# Changing a minibinder against a putative Parvularcula lipoprotein

The target is a putative lipoprotein from Parvularcula, or possibly one domain of it.

Target sequence: MKFALIPMLVLSLALQEVPRSINWGALVPAGDEAASAGDPTEISHDTVGKQSGSDRPVRSLDGEYIRMPGFMLPLDYTEEGMVTAFLLVPYYGACIHVPPPPPNQIVFVKTEASPVRSKGLWDPVWVTGTLLVAPYDNDLGDAAYTLTLDKIEPYTED

Starting binder: SDPNYREIPFKIPEDSTVLVRLRDDGTAPMRVYKPGKTIEKYTVTNVDRAYIKDGVVYFVVKQ

Predicted structure:
């Protein structure tokens, strides 16, 4: 009795989801203008600002798996000091008694399932995850977008 | 000094970063970040305007 066990090479194509690489400009719909970066040292001793600018999102980004750069501004910590929620903001010092960036230039990131480490305020990072057109009101600056975080990395230029 | 307003001072602690905004509804949420990751959260109400001078946040509230 012969049985030939032919080893079947199963070439498993693991389709890894590749994030869409975007920047802060991609969050601005046609007809709007991106916020200019402010100089917080020029404003810091005069006035506390109100948030202004566009809250209009790019709706085609809703549900997209994306990767983008920004600065991590923690909103909440665990008792152990791990970040459970943060704002992703376009520049260092955003929301420090300067006018906050426009709502379409802020992304709310919730990490409740996987708290993250932070070295301070405005840590430069890459975030990867699912972007939602979902507004979030908070104490630092209203956001027009929410991101379900998959991965966070220290910023390095690509 | 304007008799319709008073200033509420908040001295910024040396070991802290303070973030504060003014909302359209006249509230001013303020967060105090310290080494060791404790966030102190405050909200001042009835605020006309606010400013920072010499390490102090001043909330100008209507009386």
């Amino acid at each position: 009795m012969k049985f030939a066990l032919i080893p079947m090479l199963v070439l498993s194509l693991a389709l890894q989801e590749v994030p869409r690489s975007i920047n802060w400009g991609a969050l601005v719909p046609a007809g709007d203008e991106a916020a200019s970066a402010g100089d917080p040292t020029e404003i810091s001793h005069d006035t506390v600002g109100k948030q202004s600018g566009s809250d209009r999102p790019v709706r085609s980004l809703d549900g997209e798996y994306i990767r983008m750069p920004g600065f991590m501004l923690p909103l909440d910590y665990t008792e152990e000091g791990m970040v459970t929620a943060f704002l992703l903001v376009p520049y260092y010092g955003a929301c420090i008694h300067v006018p906050p960036p426009p709502p379409n230039q802020i992304v709310f990131v919730k990490t409740e399932a996987s708290p993250v480490r932070s070295k301070g305020l405005w840590d430069p990072v890459w975030v990867t995850g699912t972007l939602l057109v979902a507004p979030y009101d908070n104490d630092l600056g209203d956001a027009a977008y929410t991101l379900t975080l998959d991965k966070i990395e220290p910023y390095t230029e690509d | 000094s304007d008799p319709n307003y008073r200033e509420i001072p908040f001295k910024i602690p040396e070991d802290s970063t303070v973030l504060v905004r003014l909302r359209d509804d006249g509230t001013a949420p303020m967060r105090v970040y310290k080494p060791g990751k404790t966030i102190e959260k405050y909200t001042v109400t009835n605020v006309d305007r606010a400013y920072i001078k010499d390490g102090v946040v001043y909330f100008v509230v209507k009386q």

All structures and effects on binding described here come from computation, not from experiment.

## R21T+A50E

Can threonine and glutamate replace the binder's Arg21 and Ala50? Arg21 forms a salt bridge with target Asp142, hydrogen-bonds to the Asn138 backbone and rests against Asp139 and Leu140. Ala50 pairs backbones with target Val48.

Predicted affinity is far lower, and the variant has no reliable placement. Removing a positive charge and adding a negative one probably suits this acidic surface poorly.

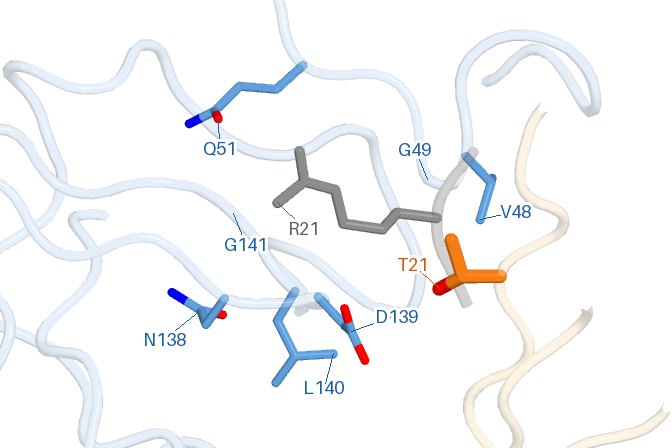
R21T near target Asn138, Asp139 and Leu140, with the old side chain gray, the new one orange and target residues blue. Only one of the repeated predictions is pictured each time, with dashes for its possible hydrogen bonds; the text goes by what most predictions agree on, which may be fewer bonds.

## L22M+R31P

What do methionine and proline do in the binder's strands? Leu22 pairs backbones with target Gly49 and touches Lys50. Arg31 bonds to the target's Leu75 backbone, forms a salt bridge with Asp139 and contacts Leu140.

This pair is expected to reduce affinity sharply, leaving the binding mode uncertain. Proline is the likelier culprit, since it lacks arginine's charge and tends to disrupt strands.

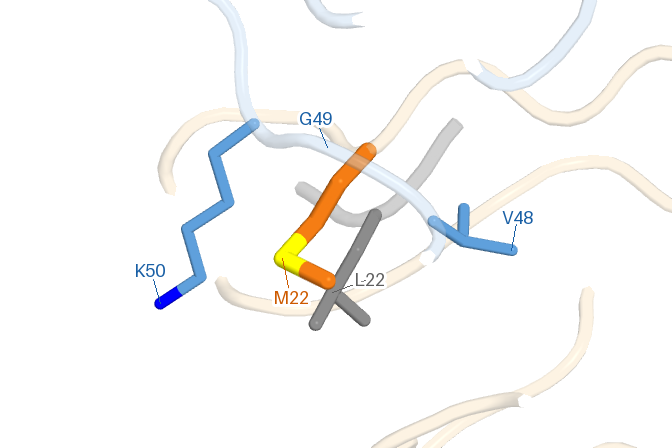
L22M, laid onto the earlier design's pose, beside target Val48, Gly49 and Lys50.

## R21I+K37R

Can binder Arg21 trade its salt bridge to target Asp142 for isoleucine's hydrophobic surface? Alongside it, arginine replaces Lys37, a loop residue that only grazes target Tyr77.

The variant comes out far behind in the prediction, without a convincing complex. Isoleucine cannot make Arg21's polar bonds, which may explain the loss.

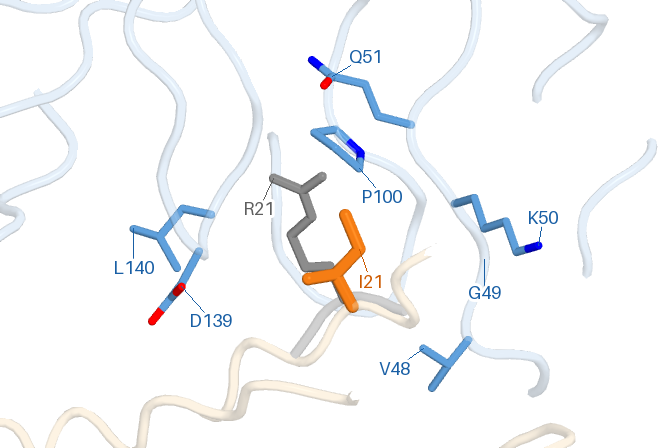
R21I near target Pro100, Asp139 and Leu140.

## R21E+A50I

What if binder Arg21, beside target Asp139 and Asp142, reverses charge while Ala50, against target Val48, grows to isoleucine?

Predicted affinity is much lower, and no dependable pose emerges. The aspartates would plausibly repel glutamate, though isoleucine might also crowd Val48.

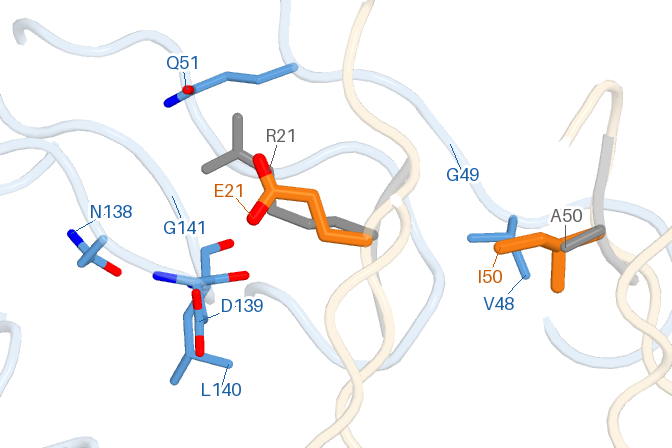
R21E+A50I, laid onto the earlier design's pose, near target Val48, Asn138 and Asp139.

## P29A+K37R

How does the binder respond to alanine at Pro29, which lies against target Asp139, and arginine at Lys37, which brushes target Tyr77?

Predicted affinity is higher, and this variant becomes the parent sequence. Ala29 keeps the Asp139 contact, while Arg37 lies against target Tyr77 and Gly81 and hydrogen-bonds to Ser118. Binder Arg23 and Asp24 lose salt bridges to target Asp139 and Lys50, respectively. The loop's new bonds may help, as may a strand freed of proline, but the two effects cannot be separated.

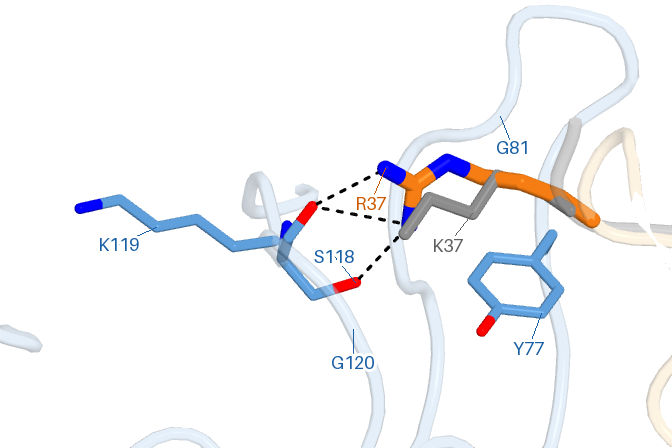
K37R beside target Tyr77, Gly81 and Ser118.

## R21W+R37F

Could aromatic rings replace binder Arg21, which bonds to target Asn138 and Asp142, and Arg37, which bonds to target Ser118?

They are expected to reduce affinity greatly. Trp21 touches target Cys95, Pro100, Leu140 and Gly141, and Phe37 retains Tyr77 and Gly81. The arginines' polar bonds are gone, and packing apparently cannot compensate.

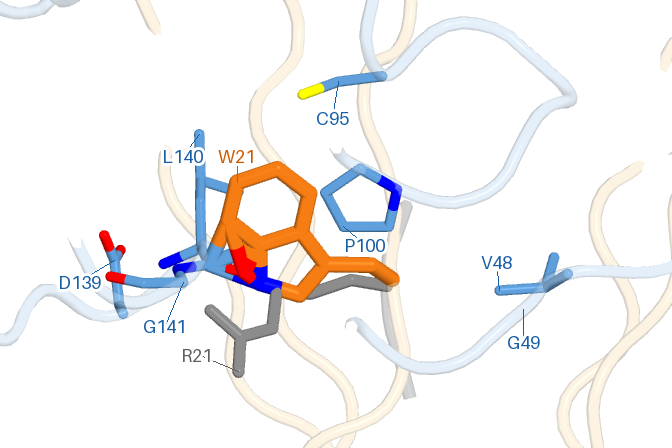
R21W among target Cys95, Pro100, Leu140 and Gly141.

## R23E+D24A

What happens when the binder's negative charge moves one position earlier? Arg23 forms a salt bridge with target Asp137 and bonds to the Asn138 backbone, while Asp24 hardly reaches target Lys50.

The variant falls far behind in the prediction and cannot be placed with confidence. Glutamate facing Asp137 probably turns attraction into repulsion.

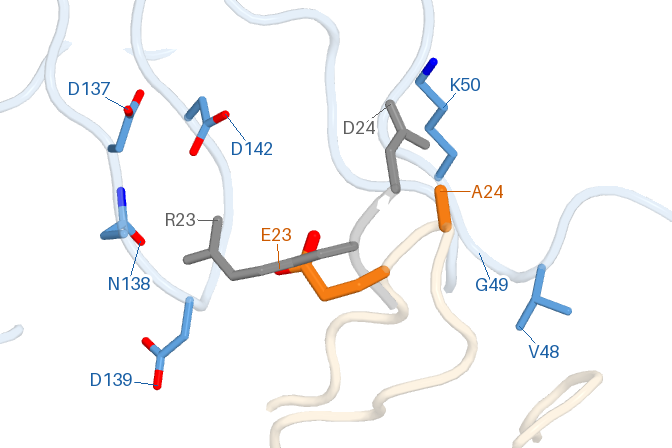
R23E+D24A near target Lys50, Asp137 and Asn138.

## R37M+I52A

Can methionine and alanine do the work of binder Arg37 and Ile52? Arg37 bonds to target Ser118. Ile52 sits against target Val48 and His97 and pairs backbones with Asp46.

Predicted affinity is far lower, with no trustworthy pose. Methionine gives up the Ser118 bonds, and alanine is probably too small to cover Val48 and His97.

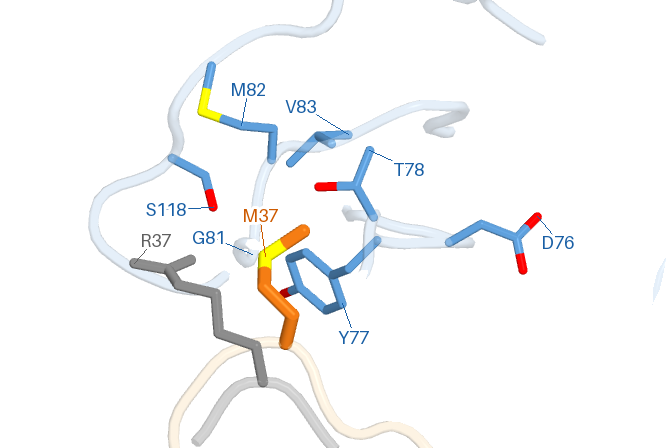
R37M, laid onto the earlier design's pose, near target Tyr77, Gly81 and Ser118.

## L22R+R23A

Can the binder's arginine shift from position 23 to 22? Leu22 runs along target Val48, Gly49 and Lys50, and Arg23 engages target Asp137 and Asn138.

The shift is expected to reduce affinity substantially. Arg22 only skims leucine's former partners, Ala23 makes no lasting contact, and binder Ile52 loses its backbone bond to target Asp46. The arginine apparently cannot serve the acidic loop from its new position.

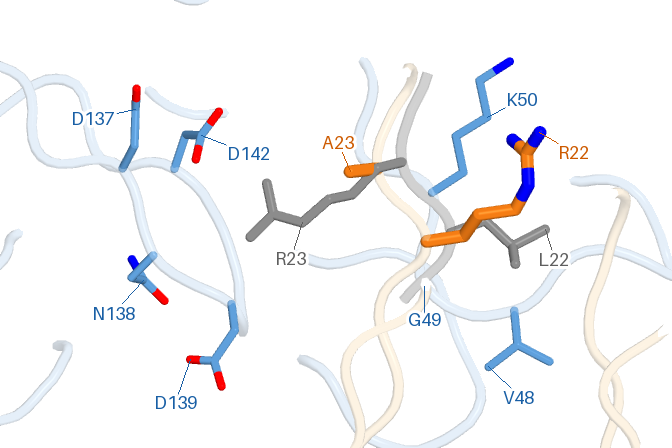
L22R+R23A near target Gly49, Lys50 and Asp137.

## V18N+R37T

How do small polar residues fare in place of binder Val18, in marginal contact with target Ile96, and Arg37, bonded to target Ser118?

Predicted affinity is lower. Asn18 gains a backbone hydrogen bond with target His97, and Thr37 still touches Tyr77 and Gly81 but misses Ser118. That loss may contribute, as may asparagine's weaker preference for strands.

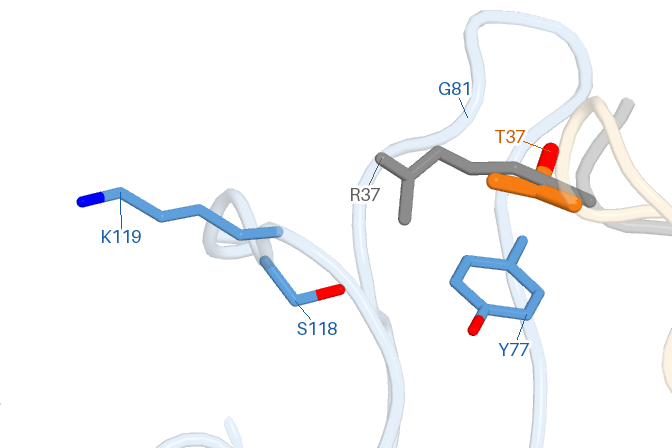
R37T beside target Tyr77, Gly81 and Ser118.

## L22K+R37W

What about lysine for binder Leu22, which pairs backbones with target Gly49, and tryptophan for Arg37, which contacts target Tyr77, Gly81 and Ser118?

Predicted affinity is essentially unchanged, so the parent sequence stays. Lys22 touches only target Lys50, and Trp37 keeps Tyr77 and Gly81. Binder Asp24 regains its salt bridge to Lys50, and Tyr33 meets target Tyr77. These gains may offset the losses, and the Ser118 bonds appear dispensable here.

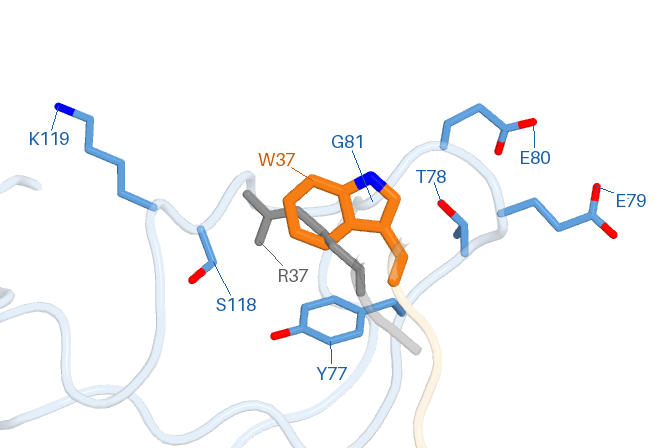
R37W beside target Tyr77, Gly81 and Ser118.

## R21L+L22G

Can leucine and glycine stand in for binder Arg21, which grips the target's loop from Asn138 to Asp142, and Leu22, which lies along target Val48 to Lys50?

The prediction puts this variant far behind. Leu21 touches target Lys50, Pro100 and Leu140 without polar bonds, and Gly22 keeps only the Gly49 backbone bond. Every Arg21 replacement so far has fared badly, suggesting that its charge and reach matter, although none came alone.

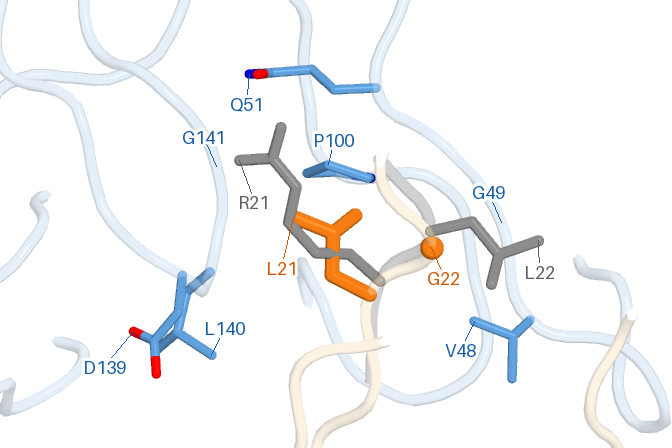
R21L+L22G near target Gly49, Pro100 and Leu140.

## A29G+R37P

What follows from glycine at binder Ala29, against target Asp139, and proline at Arg37, bonded to target Ser118?

Together they are expected to reduce affinity. Gly29 scarcely reaches Asp139, Pro37 keeps only Tyr77 and Gly81, and binder Leu22 loses its bond to target Gly49. A looser strand or a constrained loop could be responsible.

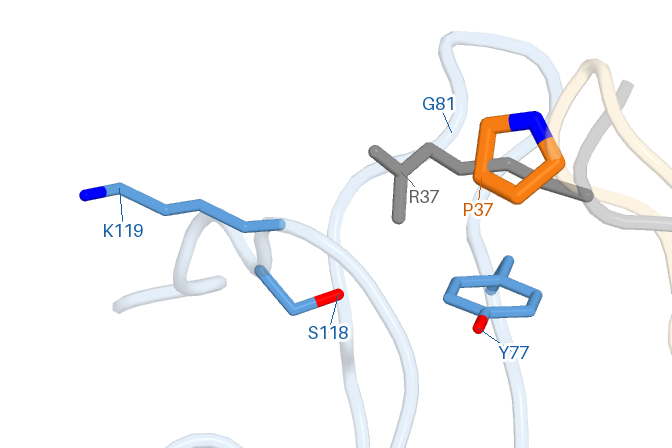
R37P beside target Tyr77, Gly81 and Ser118.

## V20I+R37K

Do conservative changes matter at binder Val20, which touches target Val48, and Arg37, which contacts target Tyr77, Gly81 and Ser118?

This variant comes out behind in the prediction. Ile20 still meets Val48, but Lys37 has no persistent contact, and binder Leu22 lets go of target Gly49. The larger isoleucine may disturb the neighboring backbone pairing.

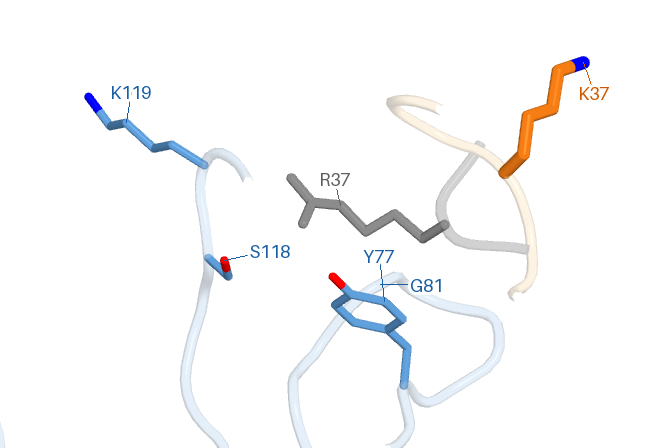
R37K near target Tyr77, Gly81 and Ser118.

## G36K+R37K

What do adjacent lysines do in the binder's loop? Gly36 has no stable target contact, while Arg37 lies against target Tyr77 and Gly81 and bonds to Ser118.

They are expected to enhance affinity, and the variant becomes the parent sequence. Lys37 touches Tyr77 and hydrogen-bonds to the backbones of Gly81 and Ser118. Lys36 makes no lasting contact, so any benefit from it is probably indirect, through loop shape or attraction to the acidic target. Since R37K accompanied a loss earlier, context seems to matter.

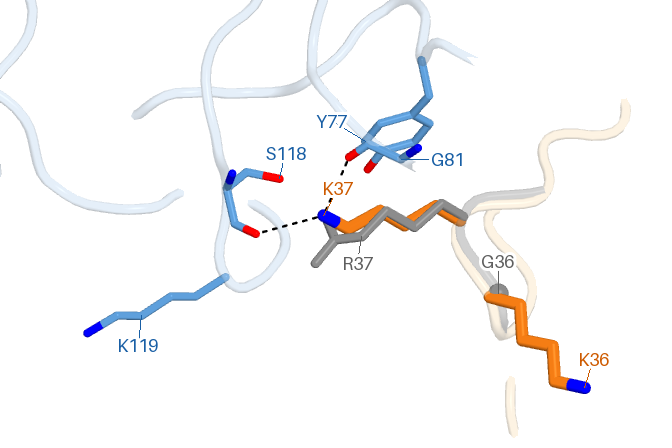
G36K+R37K near target Tyr77, Gly81 and Ser118.

## R31Q+K37E

Can glutamine and glutamate take over from binder Arg31 and Lys37? Arg31 bonds to target Leu75 and Asp139, and Lys37 to the target's Gly81 and Ser118 backbones.

Predicted affinity is much lower, and the pose becomes unreliable. Glutamine cannot form the Asp139 salt bridge, and glutamate cannot donate hydrogen bonds to backbone carbonyls, so both may contribute.

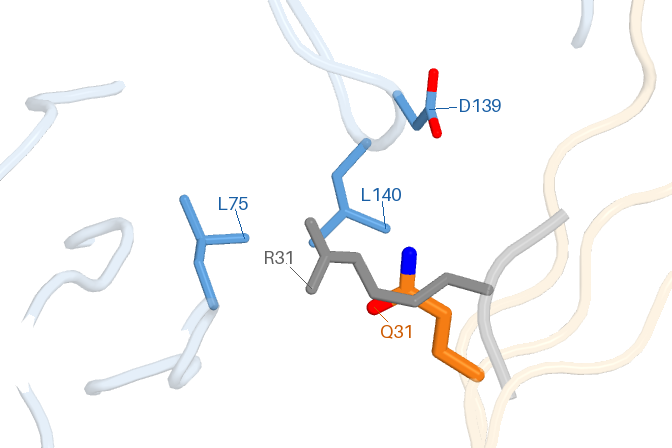
R31Q near target Leu75, Asp139 and Leu140.

## D24L+Y51S

How much do lightly engaged binder residues matter? Asp24, which becomes leucine, grazes target Lys50, while Tyr51, which becomes serine, brushes target Asp46 and Val48.

The variant lands far behind in the prediction. Leu24 rests on Lys50, Ser51 remains peripheral, and binder Leu22 loses its bond to target Gly49. These contacts do not explain so large a drop; Tyr51 may support the binder's own fold.

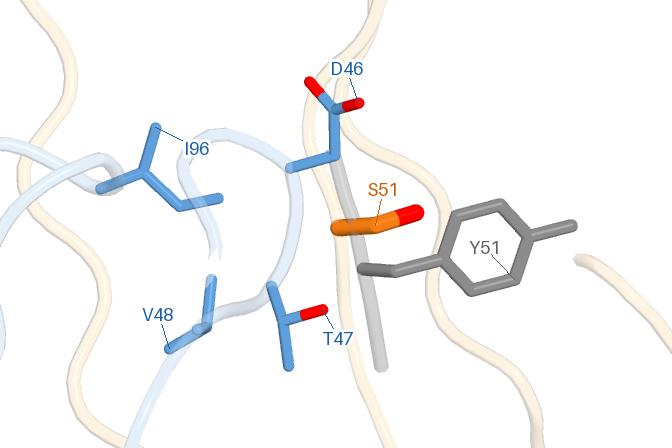
Y51S near target Asp46, Thr47 and Val48.

## What the target wants from a binder

The best design carries P29A+G36K, with position 37 back at its original lysine. Its predicted affinity is far higher than the starting binder's, and its interface is modelled with confidence.

Final binder: SDPNYREIPFKIPEDSTVLVRLRDDGTAAMRVYKPKKTIEKYTVTNVDRAYIKDGVVYFVVKQ

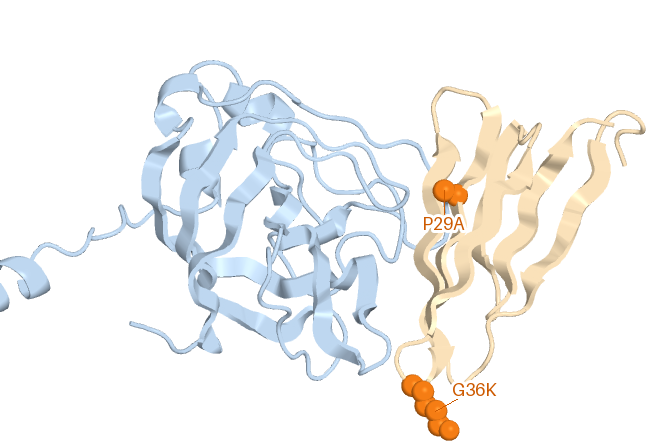
The final complex, with the target pale blue, the binder pale orange and side chains that differ from the start as orange spheres.

The predictions favor arginines at binder positions 21, 23 and 31, facing the target's acidic loop of Asp137, Asp139 and Asp142. Every variant that replaces one falls far behind, though always alongside another change.

Binder Leu19 supplies a hydrophobic center against target Leu73, Cys95, Ile96, Trp122 and Leu140, with Thr17 and Tyr33 covering target Leu121; these positions were never varied. Binder Val20, Leu22, Ala50 and Ile52 offer nonpolar side chains to target Val48, and the last three also pair backbones with that loop.

The favored design has alanine at binder position 29 and lysines at 36 and 37. Position 37 seems more flexible than the arginine sites, although its best-faring residues are positive and hydrogen-bond to target Ser118. The predictions argue against acidic or purely hydrophobic residues at those arginine sites, proline or glycine substitutions in the contacting strands, and shrinking Tyr51 or Ile52, with the caution that all of these were seen only in pairs of changes.